# Shaping a helical minibinder for SdhE

The target is the FAD assembly factor SdhE.

Target sequence: MTGLVRTSADLDPRRRRILYRCWHRGIREMDLVLGQFAEDNIAGLSDEQLDELEIIMAEEDNDLVQMVTGAQPVPEKFQTPLFEKIASYRPDFDLVTAETLKA

Starting binder sequence: NKEERIFRRLIRRALQILKEFRKMLYEYKHSGKIKPSILYKKVEMKIKLLERILKVLKRNKSKKSKREEFLIDFLKYVLKRMKKYLKQLQ

In silico complex, binder last:
Amino acid sequence: MTGLVRTSADLDPRRRRILYRCWHRGIREMDLVLGQFAEDNIAGLSDEQLDELEIIMAEEDNDLVQMVTGAQPVPEKFQTPLFEKIASYRPDFDLVTAETLKA
Amino acid sequence: NKEERIFRRLIRRALQILKEFRKMLYEYKHSGKIKPSILYKKVEMKIKLLERILKVLKRNKSKKSKREEFLIDFLKYVLKRMKKYLKQLQ
Repeated sequence: MTGLVRTSADLDPRRRRILYRCWHRGIREMDLVLGQFAEDNIAGLSDEQLDELEIIMAEEDNDLVQMVTGAQPVPEKFQTPLFEKIASYRPDFDLVTAETLKA
Repeated sequence: NKEERIFRRLIRRALQILKEFRKMLYEYKHSGKIKPSILYKKVEMKIKLLERILKVLKRNKSKKSKREEFLIDFLKYVLKRMKKYLKQLQ
């Protein structure tokens, strides 16, 4: 009996949707931070961490930028290991990505 | 402490300049009432303001934190994009 042969596994639909949303923010700088963070990490996040990431992503980009850059304090609800990981993430700001598509 | 307050003030000032830049681009694109030469001068002024902020942040490196490194890279990127846009306005 041959075993089941599959193509390489894709990210599940939830992770793919989250990754897409991380790259398609309203501020390009946040696209680079959250998009690259998610590229590196999303396959390894637990369901609970995905829930938390979705809450973080629901914040307005201007507020997220202020929290990540240190312009405003991180609110208690985001004083978590996941948010600390995001805030300490060093993206490649020179990365050529979907930005090369026409605006 | 005093260094943190200065750092926060510089970040907020930089983020406000960027917000104003994005607003100007939106209005230029959608109103048709702004002369390109006027937009060019306004963008050029905002670039100069951000460059001054970046210069101050670079001098304040005696204890370089991850947030300071991030902000410096962030502002370099923002400036690169604004300068590219300025060239396109000519």

Every structure and every change in binding described here is a computer prediction, not a measurement.

## Helix 3 and the surface around target Phe93

The first variant changes binder Leu18 to Tyr and Phe70 to Pro, and is predicted to destabilize the complex. Leu18, on helix 1, has no steady target contact, but Phe70, on helix 3, rests against target Val33, Val68, Thr69, Pro91 and Phe93. The variant cannot be placed reliably. Proline removes a large ring and disrupts helical hydrogen bonding, making it the likelier cause, though the edits are not separated.

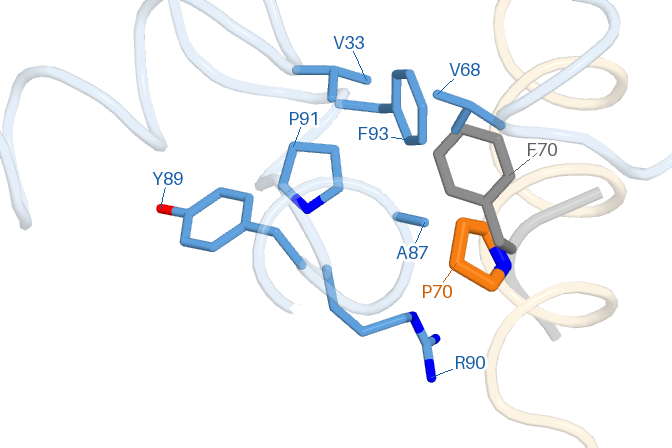
Phe70 to Pro, laid onto the earlier pose near target Val33, Pro91 and Phe93, with the old side chain gray, the new one orange and target residues blue. In every panel, a dashed line is a polar contact in that particular model; the text goes by what most predictions agree on, which may be fewer bonds.

Changing Val78 to Tyr is predicted to destabilize the complex. Valine sits on helix 3 against target Glu29, and with tyrosine the binding pose becomes uncertain. A large ring may simply not fit there.

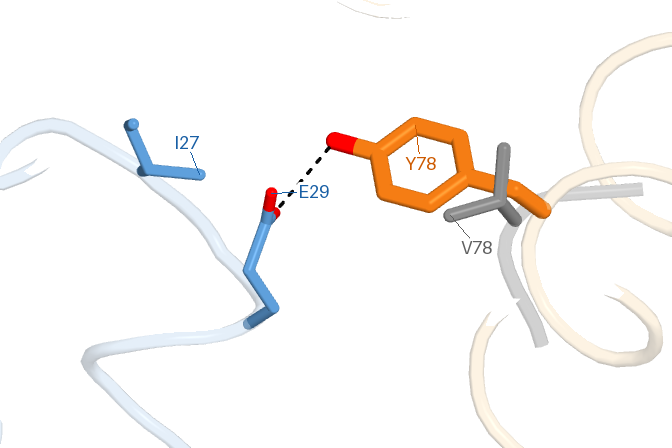
Val78 to Tyr beside target Ile27 and Glu29.

Together, Phe74 to Leu and Tyr77 to Leu are predicted to destabilize the complex. Both original rings touch target Glu29 and Phe93, and Tyr77 also meets Leu32 and hydrogen bonds to Arg28. No dependable pose emerges. Leucine remains hydrophobic but probably cannot replace the broad, flat surfaces lost.

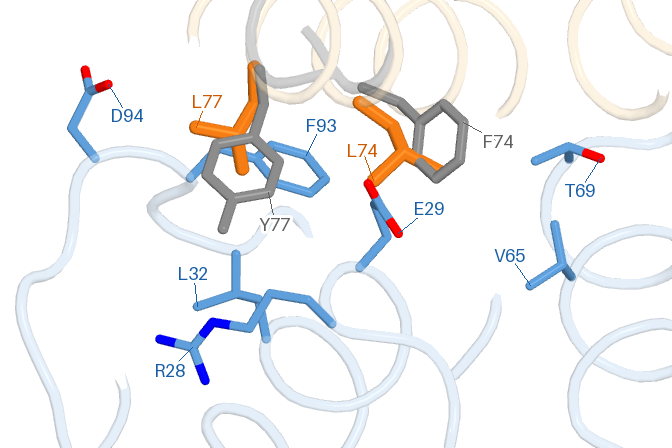
Phe74 to Leu and Tyr77 to Leu, laid onto the earlier pose near target Arg28, Glu29 and Phe93.

The next variant pairs Ile11 to Leu with Lys80 to Arg, and is predicted to destabilize the complex. Ile11, on helix 1, touches target Thr69 and Ala71, while Lys80, on helix 3, forms a salt bridge with target Asp94. Both edits are conservative, so the contacts do not explain why the pose becomes unclear. The starting design remains the running best.

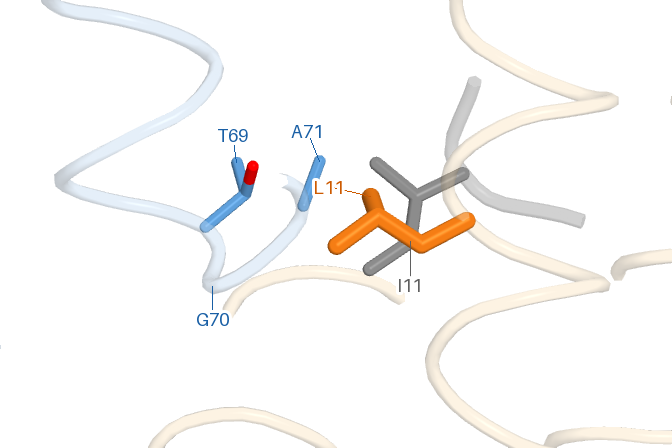
Ile11 to Leu near target Thr69, Gly70 and Ala71.

## Around target Glu29

On helix 1, Arg22 to Phe is predicted to destabilize the complex. Arginine lies against target Ile27 and forms a salt bridge with Glu29. The phenylalanine variant has no settled pose, perhaps because a purely nonpolar ring offers that carboxylate no partner.

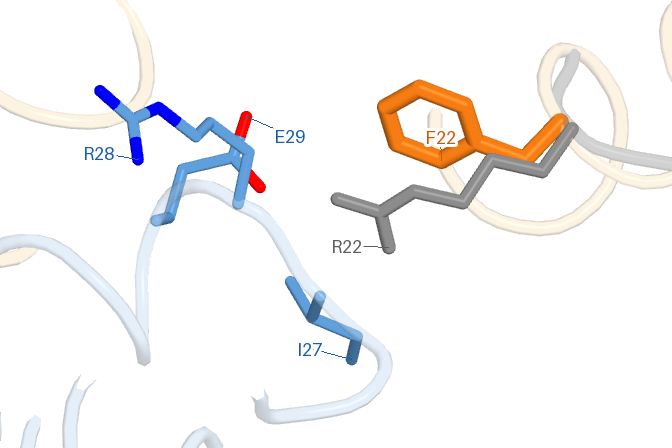
Arg22 to Phe, laid onto the earlier pose beside target Ile27, Arg28 and Glu29.

Arg22 to Tyr, Asp73 to Glu and Val78 to Ser, made together, are predicted to stabilize the complex greatly. Tyr22 keeps the contact with target Ile27, lies against Glu29, and hydrogen bonds to both Glu29 and the backbone of Arg28. Ser78 also hydrogen bonds to Glu29, where valine only touched it. Glu73 stays against target Phe93 but lacks the old salt bridge to Arg90.

Elsewhere, binder Leu18 reaches target Glu29, while binder Glu69 loses its salt bridge and Tyr77 its hydrogen bond. Hydroxyl groups around Glu29 plausibly outweigh these losses, although no edit can be credited alone. All three carry forward in the new running best.

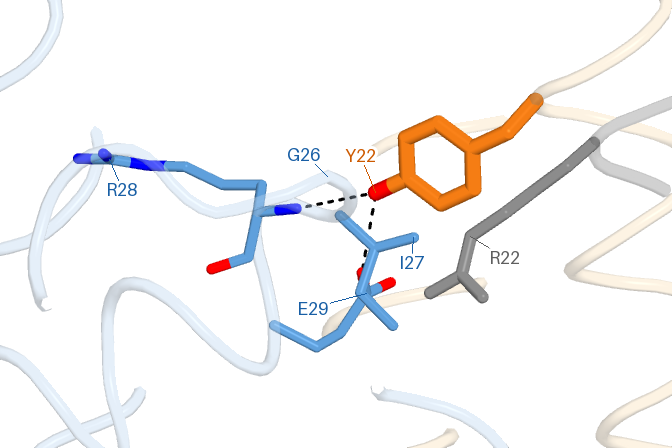
Arg22 to Tyr beside target Ile27, Arg28 and Glu29.

With Leu15 to Ile and Tyr77 to Trp, the variant is predicted to destabilize the complex severely. On helix 1, Ile15 keeps target Val65 but trades Gln66 for Asn62. Trp77 retains the tyrosine's neighbours and adds a hydrogen bond to the backbone of target Phe93. However, binder Tyr22 loses its backbone hydrogen bond, Leu18 leaves target Glu29, and binder Arg81 comes close to the like-charged target Arg28. The new shapes seem to shift the whole fit, at a cost the added bond does not repay.

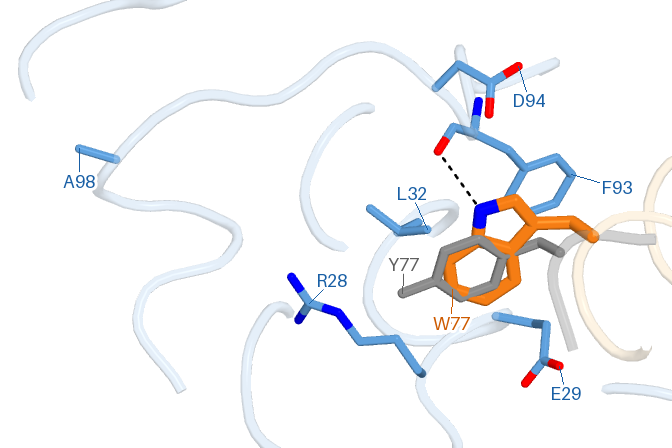
Tyr77 to Trp among target Arg28, Glu29, Leu32 and Phe93.

## From target Ala71 to Glu29

Combining Ile11 to Leu with Arg12 to Lys is predicted to destabilize the complex strongly. Leu11 only grazes target Ala71, which isoleucine rested on. Lys12 touches Ala71 but lacks arginine's hydrogen bond to its backbone, and binder Phe70 slips off target Val33 and Thr69. The shorter lysine may anchor this end of helix 1 less well, though it is not tested alone.

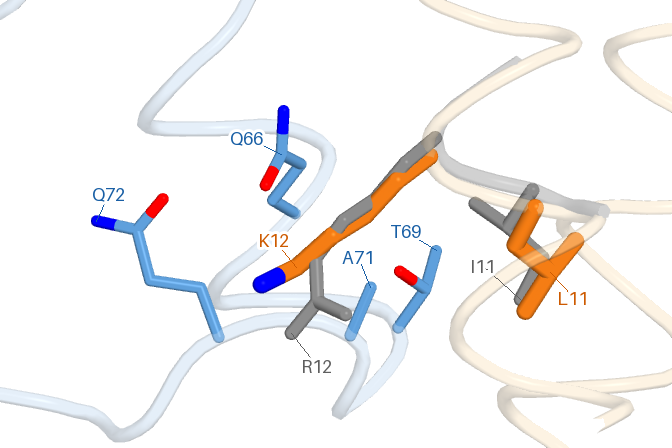
Ile11 to Leu and Arg12 to Lys near target Thr69, Ala71 and Gln72.

Arg8 to Lys with Leu18 to Phe is predicted to destabilize the complex. On helix 1, Lys8 gives up arginine's contact with target Ala71. Phe18 extends beyond target Glu29 to Ile27 and Val65, yet binder Phe70 loses target Thr69. Either the lost contacts or crowding by the new ring could be responsible.

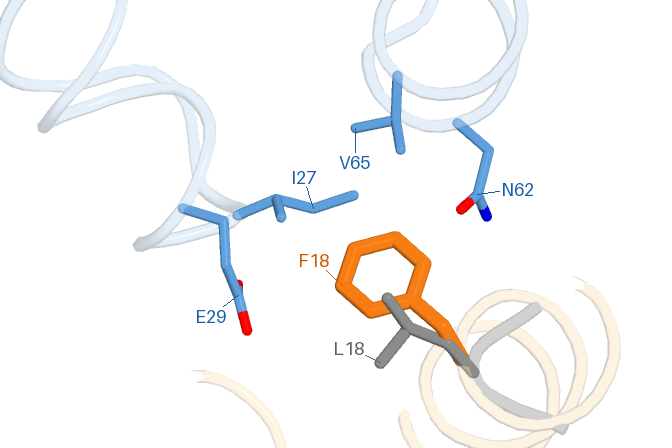
Leu18 to Phe near target Ile27, Glu29 and Val65, with the old binder laid onto the new pose.

A variant carrying Ile11 to Leu, Phe74 to Ile and Tyr77 to Glu is predicted to destabilize the complex by a wide margin. It has no trustworthy pose. Ile11 had touched target Ala71, and the two rings had covered target Glu29 and Phe93. Removing both rings again is a likely cause, and Glu77 may also be repelled by target Glu29.

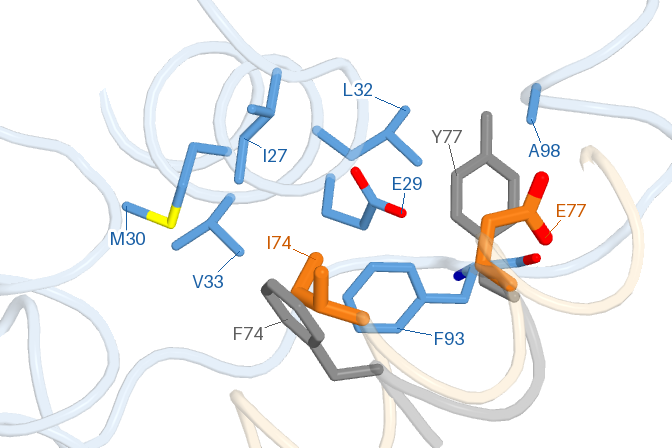
Phe74 to Ile and Tyr77 to Glu, laid onto the earlier pose near target Glu29, Leu32 and Phe93.

Two helix 1 edits, Arg8 to Met and Lys19 to Met, are predicted to stabilize the complex. Met8 adds target Gly70 to the Ala71 contact. Lys19 had no regular partner, whereas Met19 reaches target Ile27, Asn62 and Val65. Flexible, uncharged methionine appears to suit these partly nonpolar surfaces, even though binder Ile11 loses its hold on Ala71. Both edits join the running best, with their separate shares unknown.

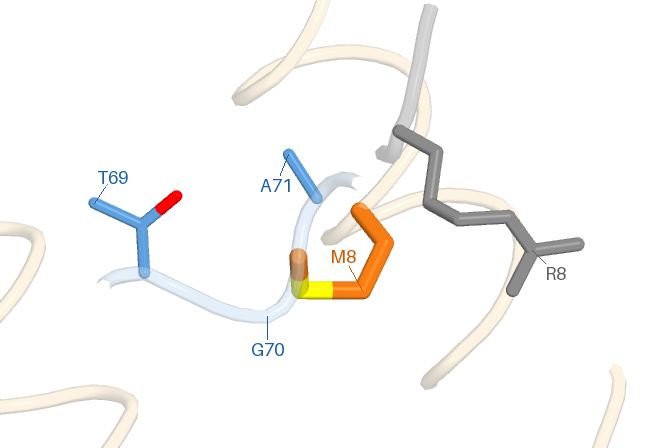
Arg8 to Met beside target Thr69, Gly70 and Ala71.

Made alone, Ile11 to Leu is predicted to stabilize the complex, and it carries forward. Isoleucine now only brushes target Ala71, while leucine sits against it. Binder Met19 also reaches target Asp61, although Met8 loses Ala71 and Phe74 loses Val65. Leucine branches farther from the backbone, which may help it span the gap. Its earlier appearances all came with other edits and before the methionines, so either those partners or the different setting could explain the contrast.

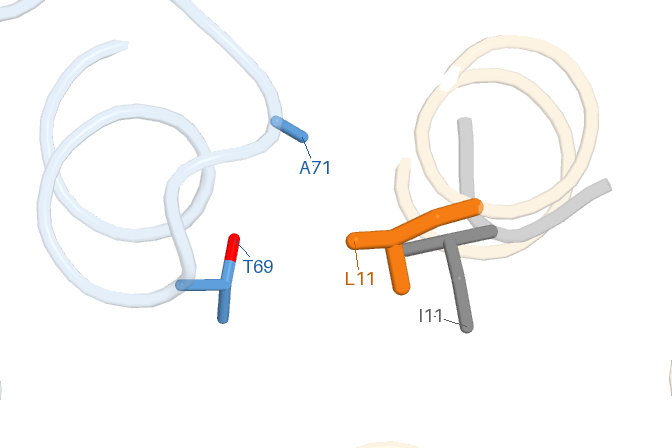
Ile11 to Leu beside target Thr69 and Ala71.

Leu15 to Met, Met19 to Phe and Arg67 to Met are together predicted to destabilize the complex sharply. In the running best, Leu15 touches target Gln66 and Thr69, and Met19 meets Asp61, Asn62 and Val65. Arg67, on helix 3, hydrogen bonds to the target Thr69 backbone, though it lies near the like-charged Arg90. The variant's placement is too uncertain to assign a cause, but a rigid ring may fit poorly where methionine could bend.

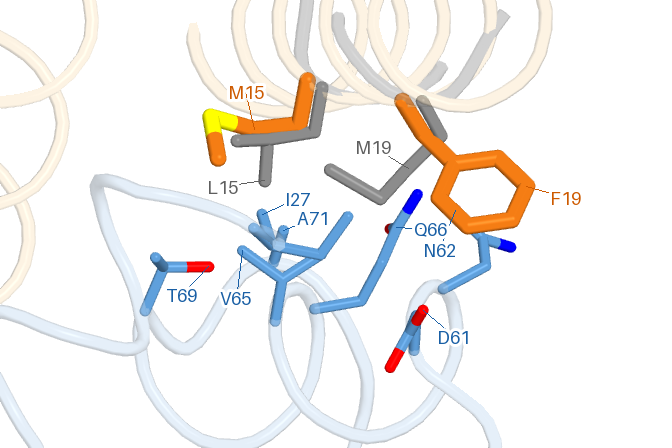
Leu15 to Met and Met19 to Phe, laid onto the earlier pose near target Asn62, Val65 and Gln66.

## Target Thr69 and the margins of the interface

On helix 3, Leu71 to Gln is predicted to stabilize the complex. Leucine only leans on target Thr69, whereas glutamine hydrogen bonds to its backbone. Binder Arg67 loses its own bond to that backbone, and Leu15 loses contact with Thr69. Glutamine's neutral amide may be the better partner for this polar spot. The variant becomes the running best.

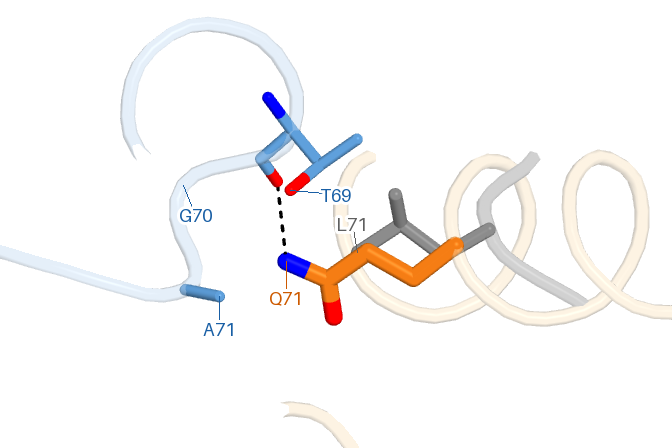
Leu71 to Gln near target Thr69, Gly70 and Ala71.

Tyr26 to Leu is predicted to leave the stability of the complex about the same. Neither side chain makes steady contact with the target from this helix 1 position, which probably explains the indifference. Tyr26 stays.

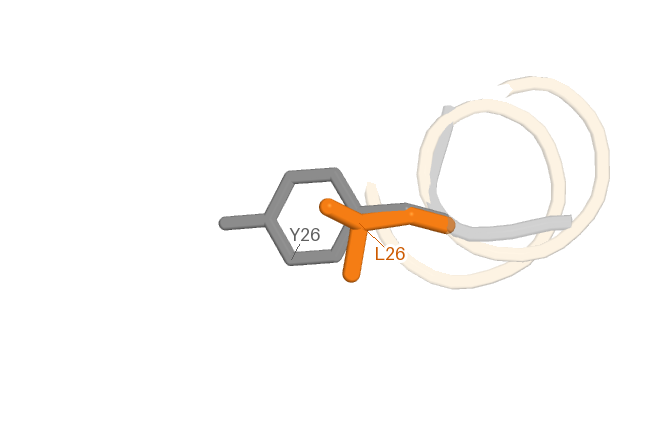
Tyr26 to Leu, with no target residue close enough to be drawn.

Arg67 to Asn is predicted neither to stabilize nor to destabilize the complex appreciably. Arginine now only skims target Thr69, Gly70 and Arg90, while asparagine hydrogen bonds to Arg90. An exposed hydrogen bond may gain little over one to water. The edit is not kept.

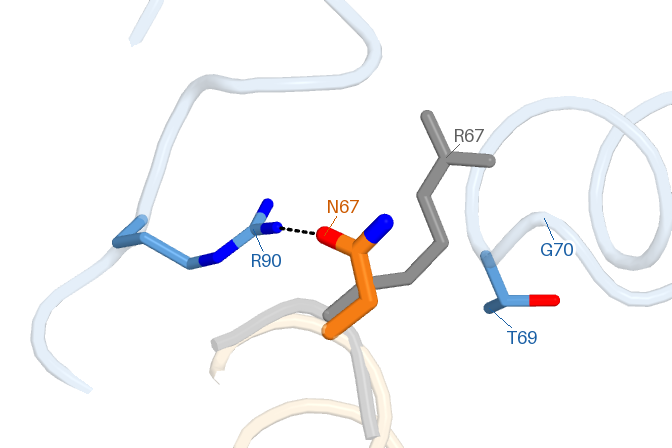
Arg67 to Asn near target Thr69, Gly70 and Arg90.

## What SdhE wants from a binder

The overall best carries Arg8 to Met, Ile11 to Leu, Lys19 to Met, Arg22 to Tyr, Leu71 to Gln, Asp73 to Glu and Val78 to Ser. Its modelled interface is confident, and it is predicted to form a far more stable complex than the starting design.

Final binder sequence: NKEERIFMRLLRRALQILMEFYKMLYEYKHSGKIKPSILYKKVEMKIKLLERILKVLKRNKSKKSKREEFQIEFLKYSLKRMKKYLKQLQ

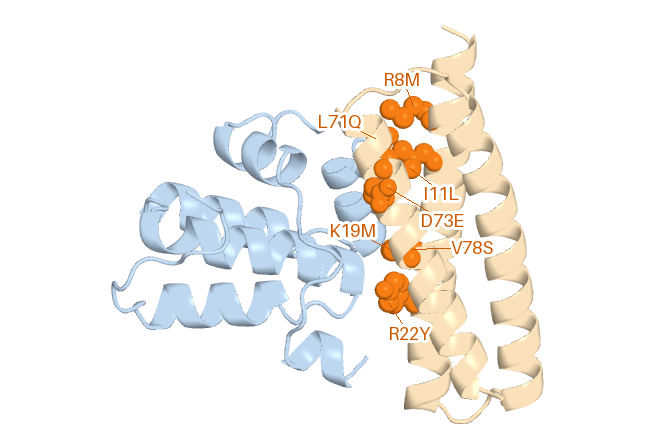
The whole final complex, with the target pale blue, the binder pale orange and side chains that differ from the start as orange spheres.

The predictions favor hydroxyl-bearing partners for target Glu29: a tyrosine at binder position 22 and a small serine at 78. They favor keeping the rings of binder Phe70, Phe74 and Tyr77 around target Phe93, although these were only changed alongside other edits.

Along helix 1, the favored side chains are nonpolar and non-aromatic, with Met8 and Leu11 on target Ala71, and Leu15 and Met19 by target Val65. Binder Arg12 and Gln71 supply hydrogen bonds to the target backbone at Ala71 and Thr69, respectively. Binder positions 26 and 67 appear more tolerant.

The predictions argue against a ring with no polar group at 22, a bulky side chain at 78, and stripping the aromatics from helix 3. More tentatively, they discourage proline at 70, larger rings at 18, 19 or 77, and lysine at 8 or 12.